The starting design is a 63-residue minibinder whose two helices lie against calmodulin from Dinophyceae.

Target sequence: MAHMAGVSDEMAQMPGFRRGVALANNHRGATLENSEYLASKENVQPVELENLKRVFKWLDTKKDDRLCVQELSEALVKLGHKTARDQIELWIWEVDDDLDQMVGWEEFLTMYQRCISDQTGNEPRNLFNLVQFLMYDKDFHGRISVEQTLQIIYVRHGRSNLDEEIKEIFGDQQKGSDGQELKITFSQFLARANARLSKMRWQKKEVTKVAISTRRK

Starting binder: QRLTEADIVAKEQASLPKALAQVGAELERDHPDDEDLYRRIVAETEEYHLERLERKLAINRAM

Backbone model:
Amino acid sequence: MAHMAGVSDEMAQMPGFRRGVALANNHRGATLENSEYLASKENVQPVELENLKRVFKWLDTKKDDRLCVQELSEALVKLGHKTARDQIELWIWEVDDDLDQMVGWEEFLTMYQRCISDQTGNEPRNLFNLVQFLMYDKDFHGRISVEQTLQIIYVRHGRSNLDEEIKEIFGDQQKGSDGQELKITFSQFLARANARLSKMRWQKKEVTKVAISTRRK
Amino acid sequence: QRLTEADIVAKEQASLPKALAQVGAELERDHPDDEDLYRRIVAETEEYHLERLERKLAINRAM
Repeated sequence: MAHMAGVSDEMAQMPGFRRGVALANNHRGATLENSEYLASKENVQPVELENLKRVFKWLDTKKDDRLCVQELSEALVKLGHKTARDQIELWIWEVDDDLDQMVGWEEFLTMYQRCISDQTGNEPRNLFNLVQFLMYDKDFHGRISVEQTLQIIYVRHGRSNLDEEIKEIFGDQQKGSDGQELKITFSQFLARANARLSKMRWQKKEVTKVAISTRRK
Repeated sequence: QRLTEADIVAKEQASLPKALAQVGAELERDHPDDEDLYRRIVAETEEYHLERLERKLAINRAM
């Protein structure tokens, strides 16, 4: 119940990614009372919310404010990453809180909040990874570049983690083989996201292992 | 019409063995001799499924 992290004031206030200089960092205007509901207590900023709404609307081809298996399957096909129906049904169950076998807007937002606050690697990220890619893919072209990700990464992770987050998404190479700006597909994005999730689960996340139980003789 | 608490428990009970099998296969592939890691990941997987069950039950009761 009272699983609050010991960092009561970490509710960051994320500035927009402006000129990339005298920018505010990954601050949180934290108050004690809002940190009990989620592990990291990060709120979704207005810019993130607008992108989440854009992605939800794009996925919701039936315009019924519910995402079903078929809509998610069609989106994955458009992204060149066909996924078995029973796998997508599992993704829906993982976030389906009103139990109608679909993903409504509140469940969509709650899933996003849980994944951005998860430091264990235990939250399933299949739907999250799809949504995050589409948040970066502003024009729904099925490819993303570093430039397209900067604002959102900065807002969620701050200046000090920016280079690491970019490296995790795009790897060490910042240009394509032709010398042009590197762009990656959803399948490429997902492969790195999955590798990162496994690494997170098997290693202590940000926890320092100073003379800890895992250090046995 | 609406799933009962028993239905919610049953779905989570069906999903947990699949999750444990998946985690076990990944650990055997990548860290086959790390018994402490195996125990930790299994416990975390079980804890996540319990937390998800509790969330779904709480939401169902509020409905």

All structures and binding effects here are computed predictions, not laboratory measurements.

The binder rests on two target tryptophans. Its L3, K11, E12 and K56 gather around W93, while its L27, H31, L37 and I41 surround W202. Binder Y48 lies against the target loop at E123 and P124, and the binder's C-terminal end follows the target's acidic D96–D98 loop.

## Mutant 1: L27I, L37Y, K56Y

For the L27I, L37Y and K56Y variant, predicted binding persists about unchanged. Binder I27 loses its hold on target W202, while the larger Y37 keeps it and reaches target R201 and K205. Binder Y56 retains lysine's backbone hydrogen bonds and adds contact with target E94 and L99. Gains and losses may cancel. The start remains the running best.

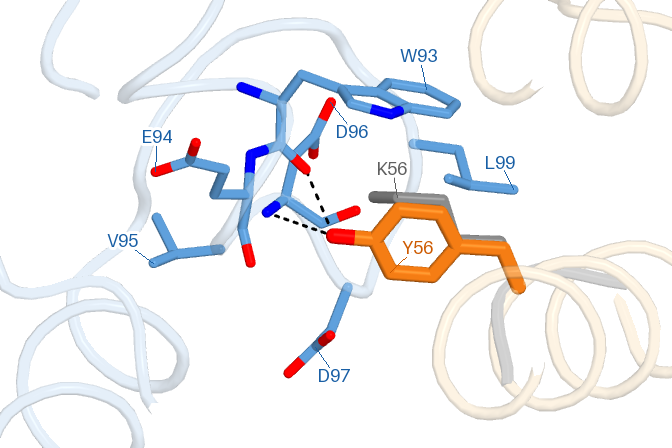
K56Y near target W93, D96 and L99, with the old binder overlaid on the new pose (old side chain gray, new orange, target blue). Here and below, any dashes link polar atoms that lie close in one sampled model; the discussion ignores those that don't recur across predictions.

## Mutant 2: R29L, Y48W

Given R29L and Y48W, binding is expected to be essentially unaltered. Binder position 29 has no steady target contact in either form. W48 covers target E123 and P124 as tyrosine does, suggesting that either ring suits this loop. Neither edit is kept.

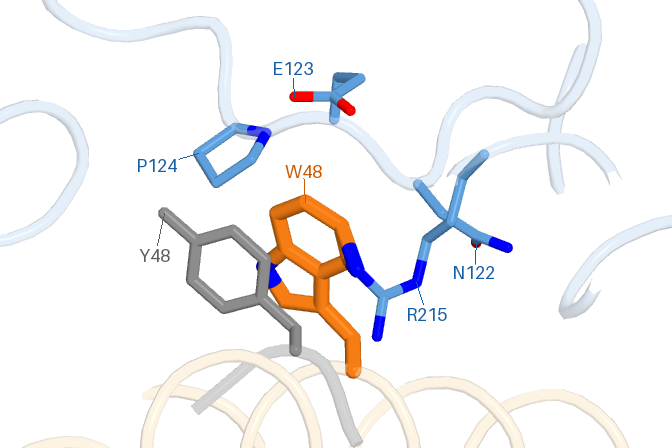
Y48W beside target N122, E123 and P124.

## Mutant 3: E44Y

The E44Y variant is predicted to bind more weakly than the running best. Glutamate and tyrosine both only graze target N122, but the pose shifts, breaking hydrogen bonds from binder R40 to the target's W202 backbone and from binder T45 to target R201. The ring seems to unsettle its neighbours for little return, and is dropped.

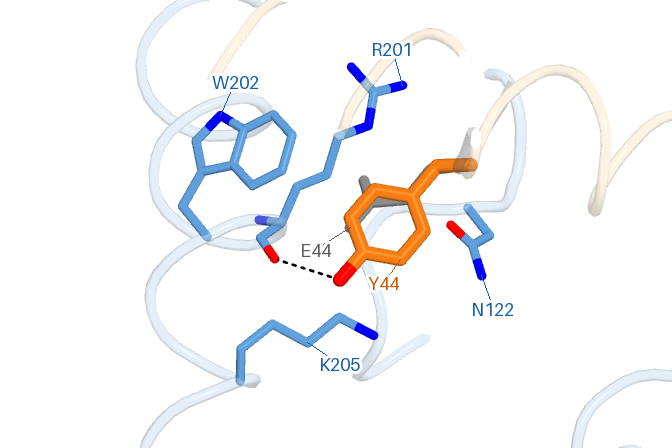
E44Y near target N122, R201 and W202, with the old binder overlaid on the new pose.

## Mutant 4: R52P

With R52P in place, predicted engagement is far worse than for the running best. Arginine rests against target E94, whereas the mutant cannot be placed reliably on the target. Proline lacks the amide hydrogen a helix needs and probably disrupts helix 2. R52 stays.

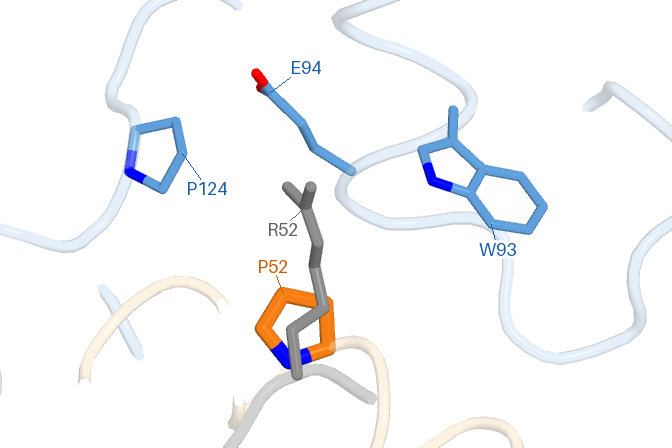
R52P laid onto the earlier pose, near target W93, E94 and P124.

## Mutant 5: Y48L, I59Q

The Y48L and I59Q variant is modelled to associate about as readily as the running best. Binder L48 leans on target N122 instead of E123 and P124, and binder Q59 only brushes target D97, where isoleucine sits closer. Leucine appears a workable substitute for the ring here, but neither edit is kept.

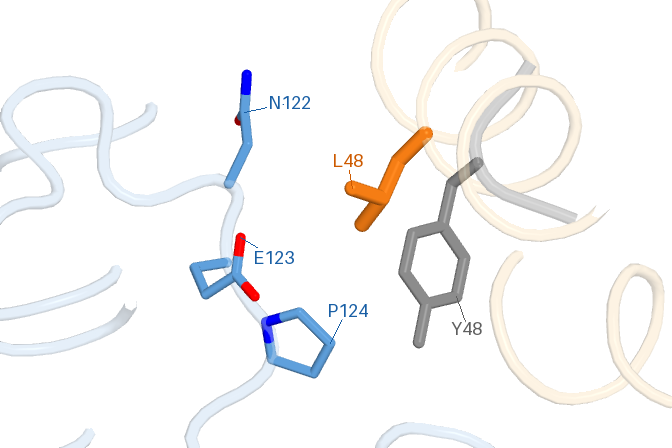
Y48L beside target N122, E123 and P124.

## Mutant 6: H31Q, E44Y

For the H31Q and E44Y variant, predicted binding deteriorates. Binder Q31 preserves histidine's contact with target W202, Y44 settles against target N122, and binder E26 gains a salt bridge to target R201. Yet binder R40 and T45 lose the same hydrogen bonds as with E44Y alone, making tyrosine the likelier cause. Both edits are dropped.

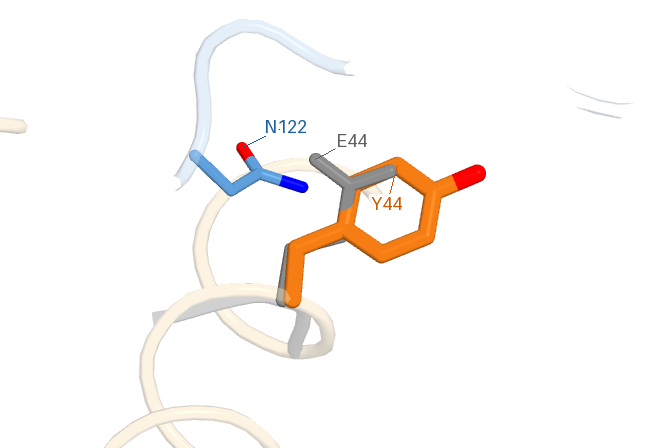
E44Y beside target N122, with the old binder overlaid on the new pose.

## Mutant 7: K56R

Given K56R, binding is expected to improve. Lysine hydrogen-bonds to the target backbone at W93 and D96. Arginine keeps the W93 bond, lies against target D97 and L99, and forms a salt bridge with D97. Its longer reach and broad charged tip plausibly suit this acidic loop, although binder E12 loses its hydrogen bond to target W93. K56R is carried forward.

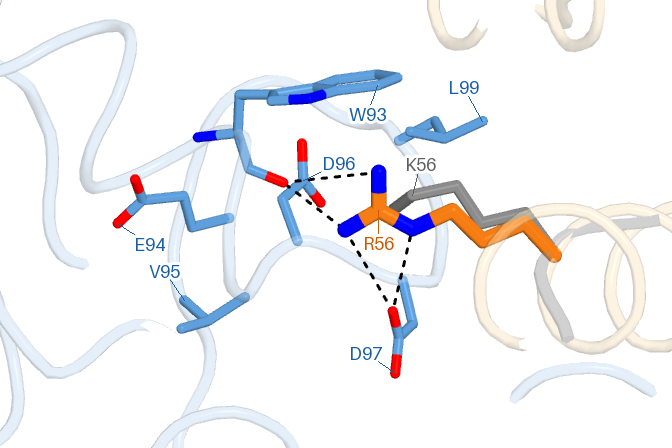
K56R near target W93, D97 and L99, with the old binder overlaid on the new pose.

## Mutant 8: E12M

The E12M variant is predicted to show weaker binding than the running best. Both side chains touch target W93, so the local contacts do not explain the decline. In the shifted pose, binder R40 loses a backbone hydrogen bond with target Q203 and binder R55 leaves target R114, though other contacts form. E12 stays.

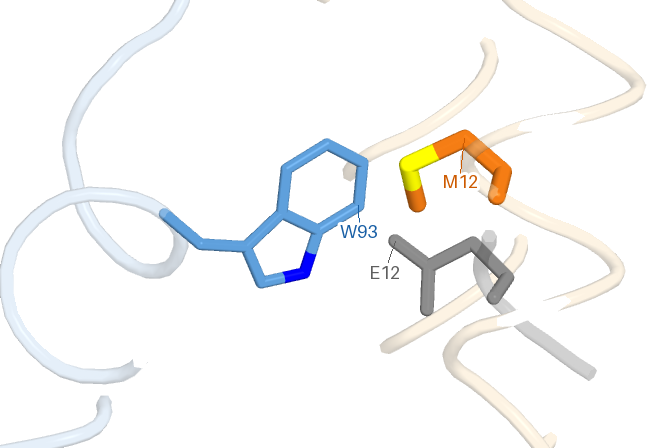
E12M beside target W93.

## Mutant 9: Y48N

With Y48N in place, the target is predicted to be engaged far less well. Tyrosine spans target N122, E123 and P124 and hydrogen-bonds to E123, while asparagine offers only a bond to the N122 backbone. Since tryptophan and leucine are tolerated in earlier paired edits, the missing ingredient is probably nonpolar bulk. Y48 stays.

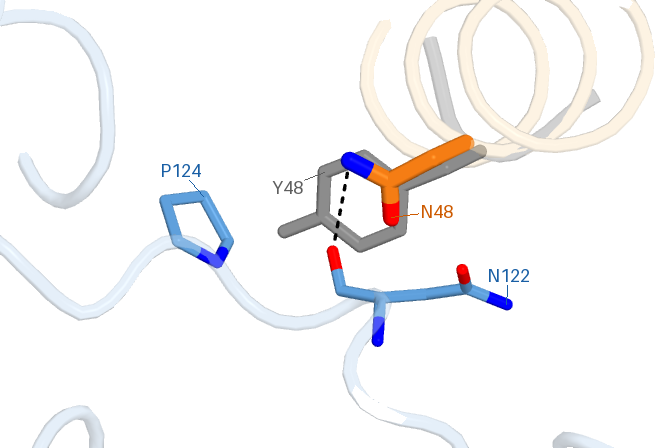
Y48N near target N122 and P124, with the old binder overlaid on the new pose.

## Mutant 10: K11T, P17D, R56K

The K11T, P17D and R56K variant is computed to associate more readily than the running best. Binder T11 still touches target W93, and binder position 17 remains without steady contact. K56 gives up the salt bridge to target D97 but regains the D96 backbone, while binder I8 and E12 gain contact and a hydrogen bond, respectively, with target W93. Removing proline may steady helix 1, though no edit can be credited separately. All three are carried forward.

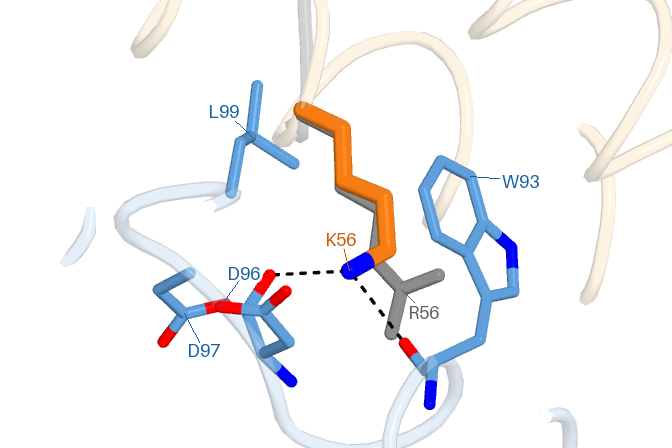
R56K near target W93, D96, D97 and L99, with the old binder overlaid on the new pose.

## Mutant 11: E54Q, K56Y

For the E54Q and K56Y variant, computed binding worsens. Binder position 54 loses a faint contact with target G20. Y56 stays against target W93 and L99 but lacks lysine's bond to the D96 backbone. Losing a positive charge beside the acidic loop may hurt, but mutant 1 tolerates K56Y, so the cause is uncertain. Neither edit is kept.

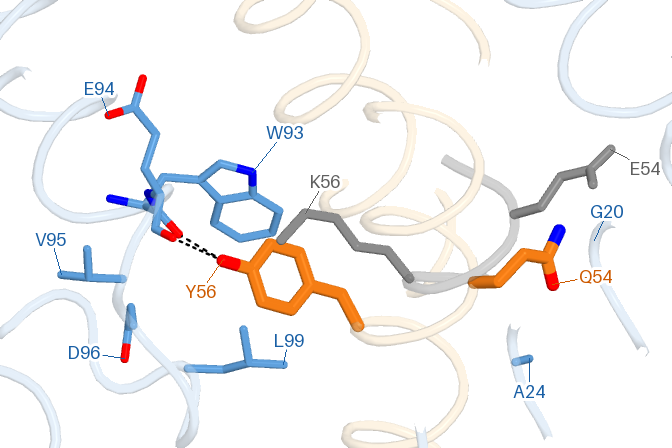
K56Y and E54Q with target G20, W93, D96 and L99.

## Mutant 12: L3M, Q13P

Given L3M and Q13P, binding is expected to diminish. Binder M3 keeps leucine's contact with target W93, reaches Q101 and forms a backbone hydrogen bond with L99. However, binder positions 13 and 16 both lose target F17. A proline distorting helix 1 could outweigh the gains. Both edits are dropped.

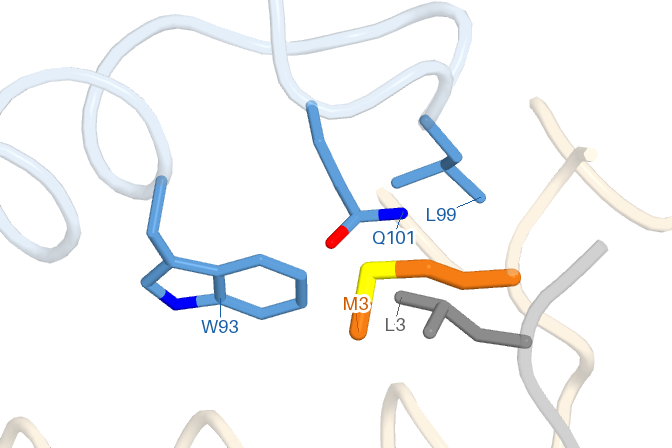
L3M beside target W93, L99 and Q101.

## Mutant 13: A21G, G24D

The A21G and G24D variant is predicted to bind more strongly than the running best. Neither helix 1 position touches the target steadily, before or after, and the shifted pose takes binder K18 off target L90. The contacts do not explain the gain. Both edits are carried forward.

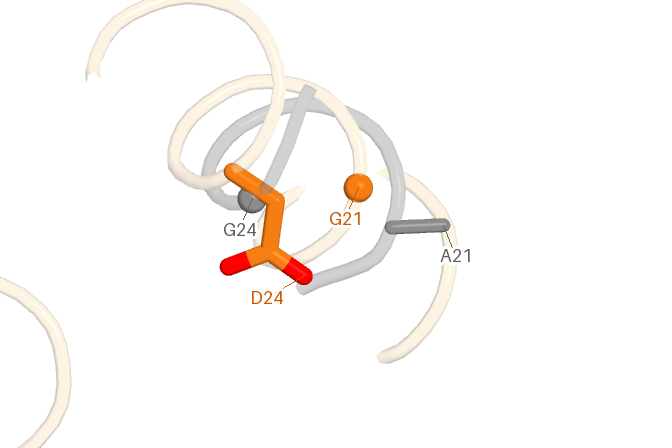
A21G and G24D, with no target residue close enough to draw.

## Mutant 14: I8V, E26Y, I41R

With I8V, E26Y and I41R in place, predicted engagement is far worse, and no dependable pose emerges. In the running best, binder I8 touches target W93, E26 pairs with target R201 and hydrogen-bonds to target W202, and binder I41 lies against both. Removing the acid and placing another positive charge near R201 is plausibly costly, though the edits are not separated. None is kept.

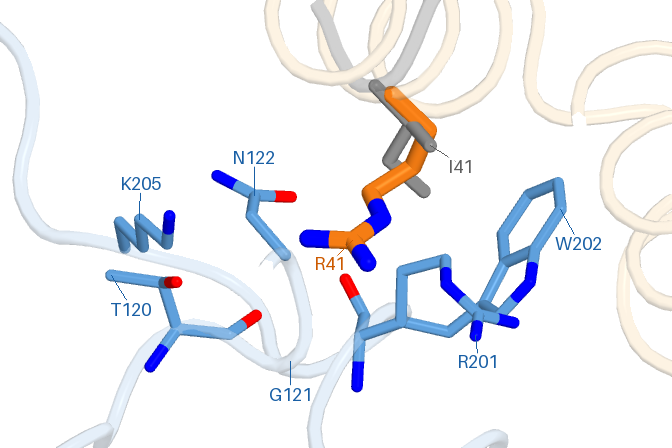
I41R laid onto the earlier pose, near target N122, R201, W202 and K205.

## Mutant 15: L27F, R40P

The L27F and R40P variant is modelled to associate about as readily as the running best. Binder F27 maintains leucine's contact with target W202. Binder R40 now only skims target Q203–K205, so proline forfeits little, and it may strain helix 2 less here, nearer its start, than at position 52. Neither edit is kept.

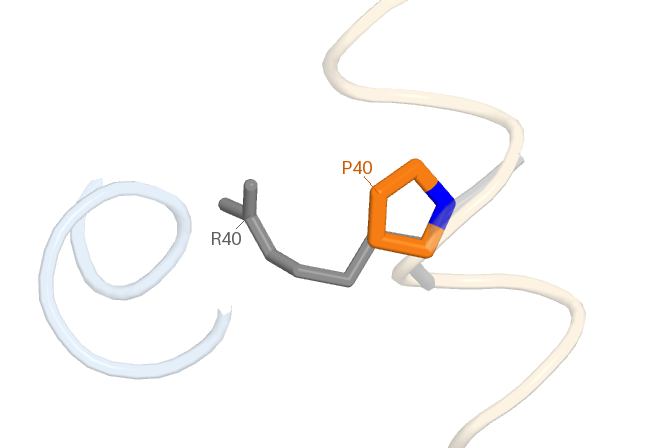
R40P with the old binder overlaid on the new pose and no target residue close enough to draw.

## Mutant 16: T11K, L37G

For the T11K and L37G variant, predicted binding stays much the same. Binder K11 touches target W93 as threonine does. G37 nearly loses leucine's contact with target W202, while binder R40 gains contact and a backbone hydrogen bond with target K204, perhaps compensating. Neither edit is kept.

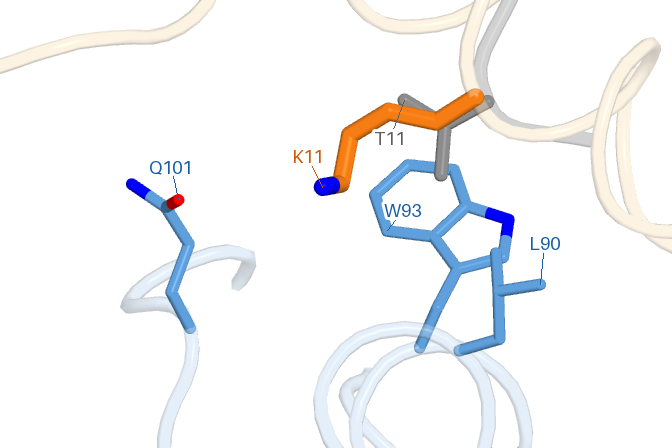
T11K near target L90, W93 and Q101.

## The best design and what the target favors

Mutant 13 is the overall best, carrying K11T, P17D, A21G and G24D relative to the start. It is predicted to bind far better than the start, with a confidently modelled interface.

Final binder: QRLTEADIVATEQASLDKALGQVDAELERDHPDDEDLYRRIVAETEEYHLERLERKLAINRAM

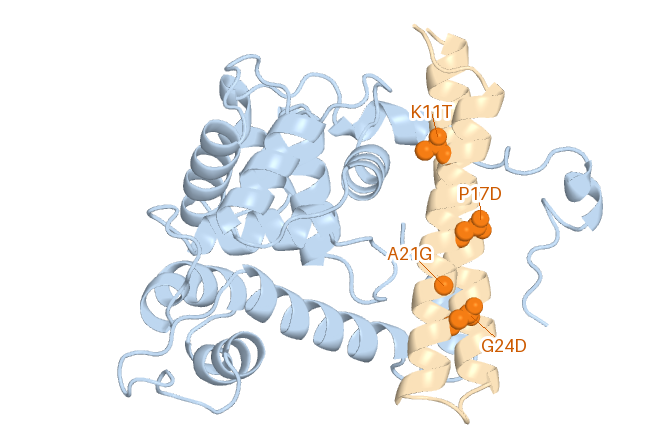
The final complex, with the target pale blue, the binder pale orange and side chains that differ from the start as orange spheres.

The predictions favor enclosing both target tryptophans. Binder L3, I8 and T11 supply nonpolar surface around W93, with glutamate preferred over methionine at position 12. Binder L27, H31, L37, Y38 and I41 surround W202, supported by the acidic E26 pairing with target R201. Binder positions 27 and 37 tolerate variation in combined edits.

Binder position 48 appears to need a bulky, largely nonpolar side chain against target N122–P124. Position 56 suits a positive hydrogen-bond donor facing the target's acidic loop: arginine wins the direct comparison, although the best design carries lysine. Helix 1 positions outside the interface also deserve attention, since changes there accompany predicted gains.

The predictions disfavor tyrosine at binder position 44, asparagine at 48 and proline at 52. Less certainly, because these come with other edits, they also disfavor proline at 13, losing the acid at 26 and adding a positive charge at 41.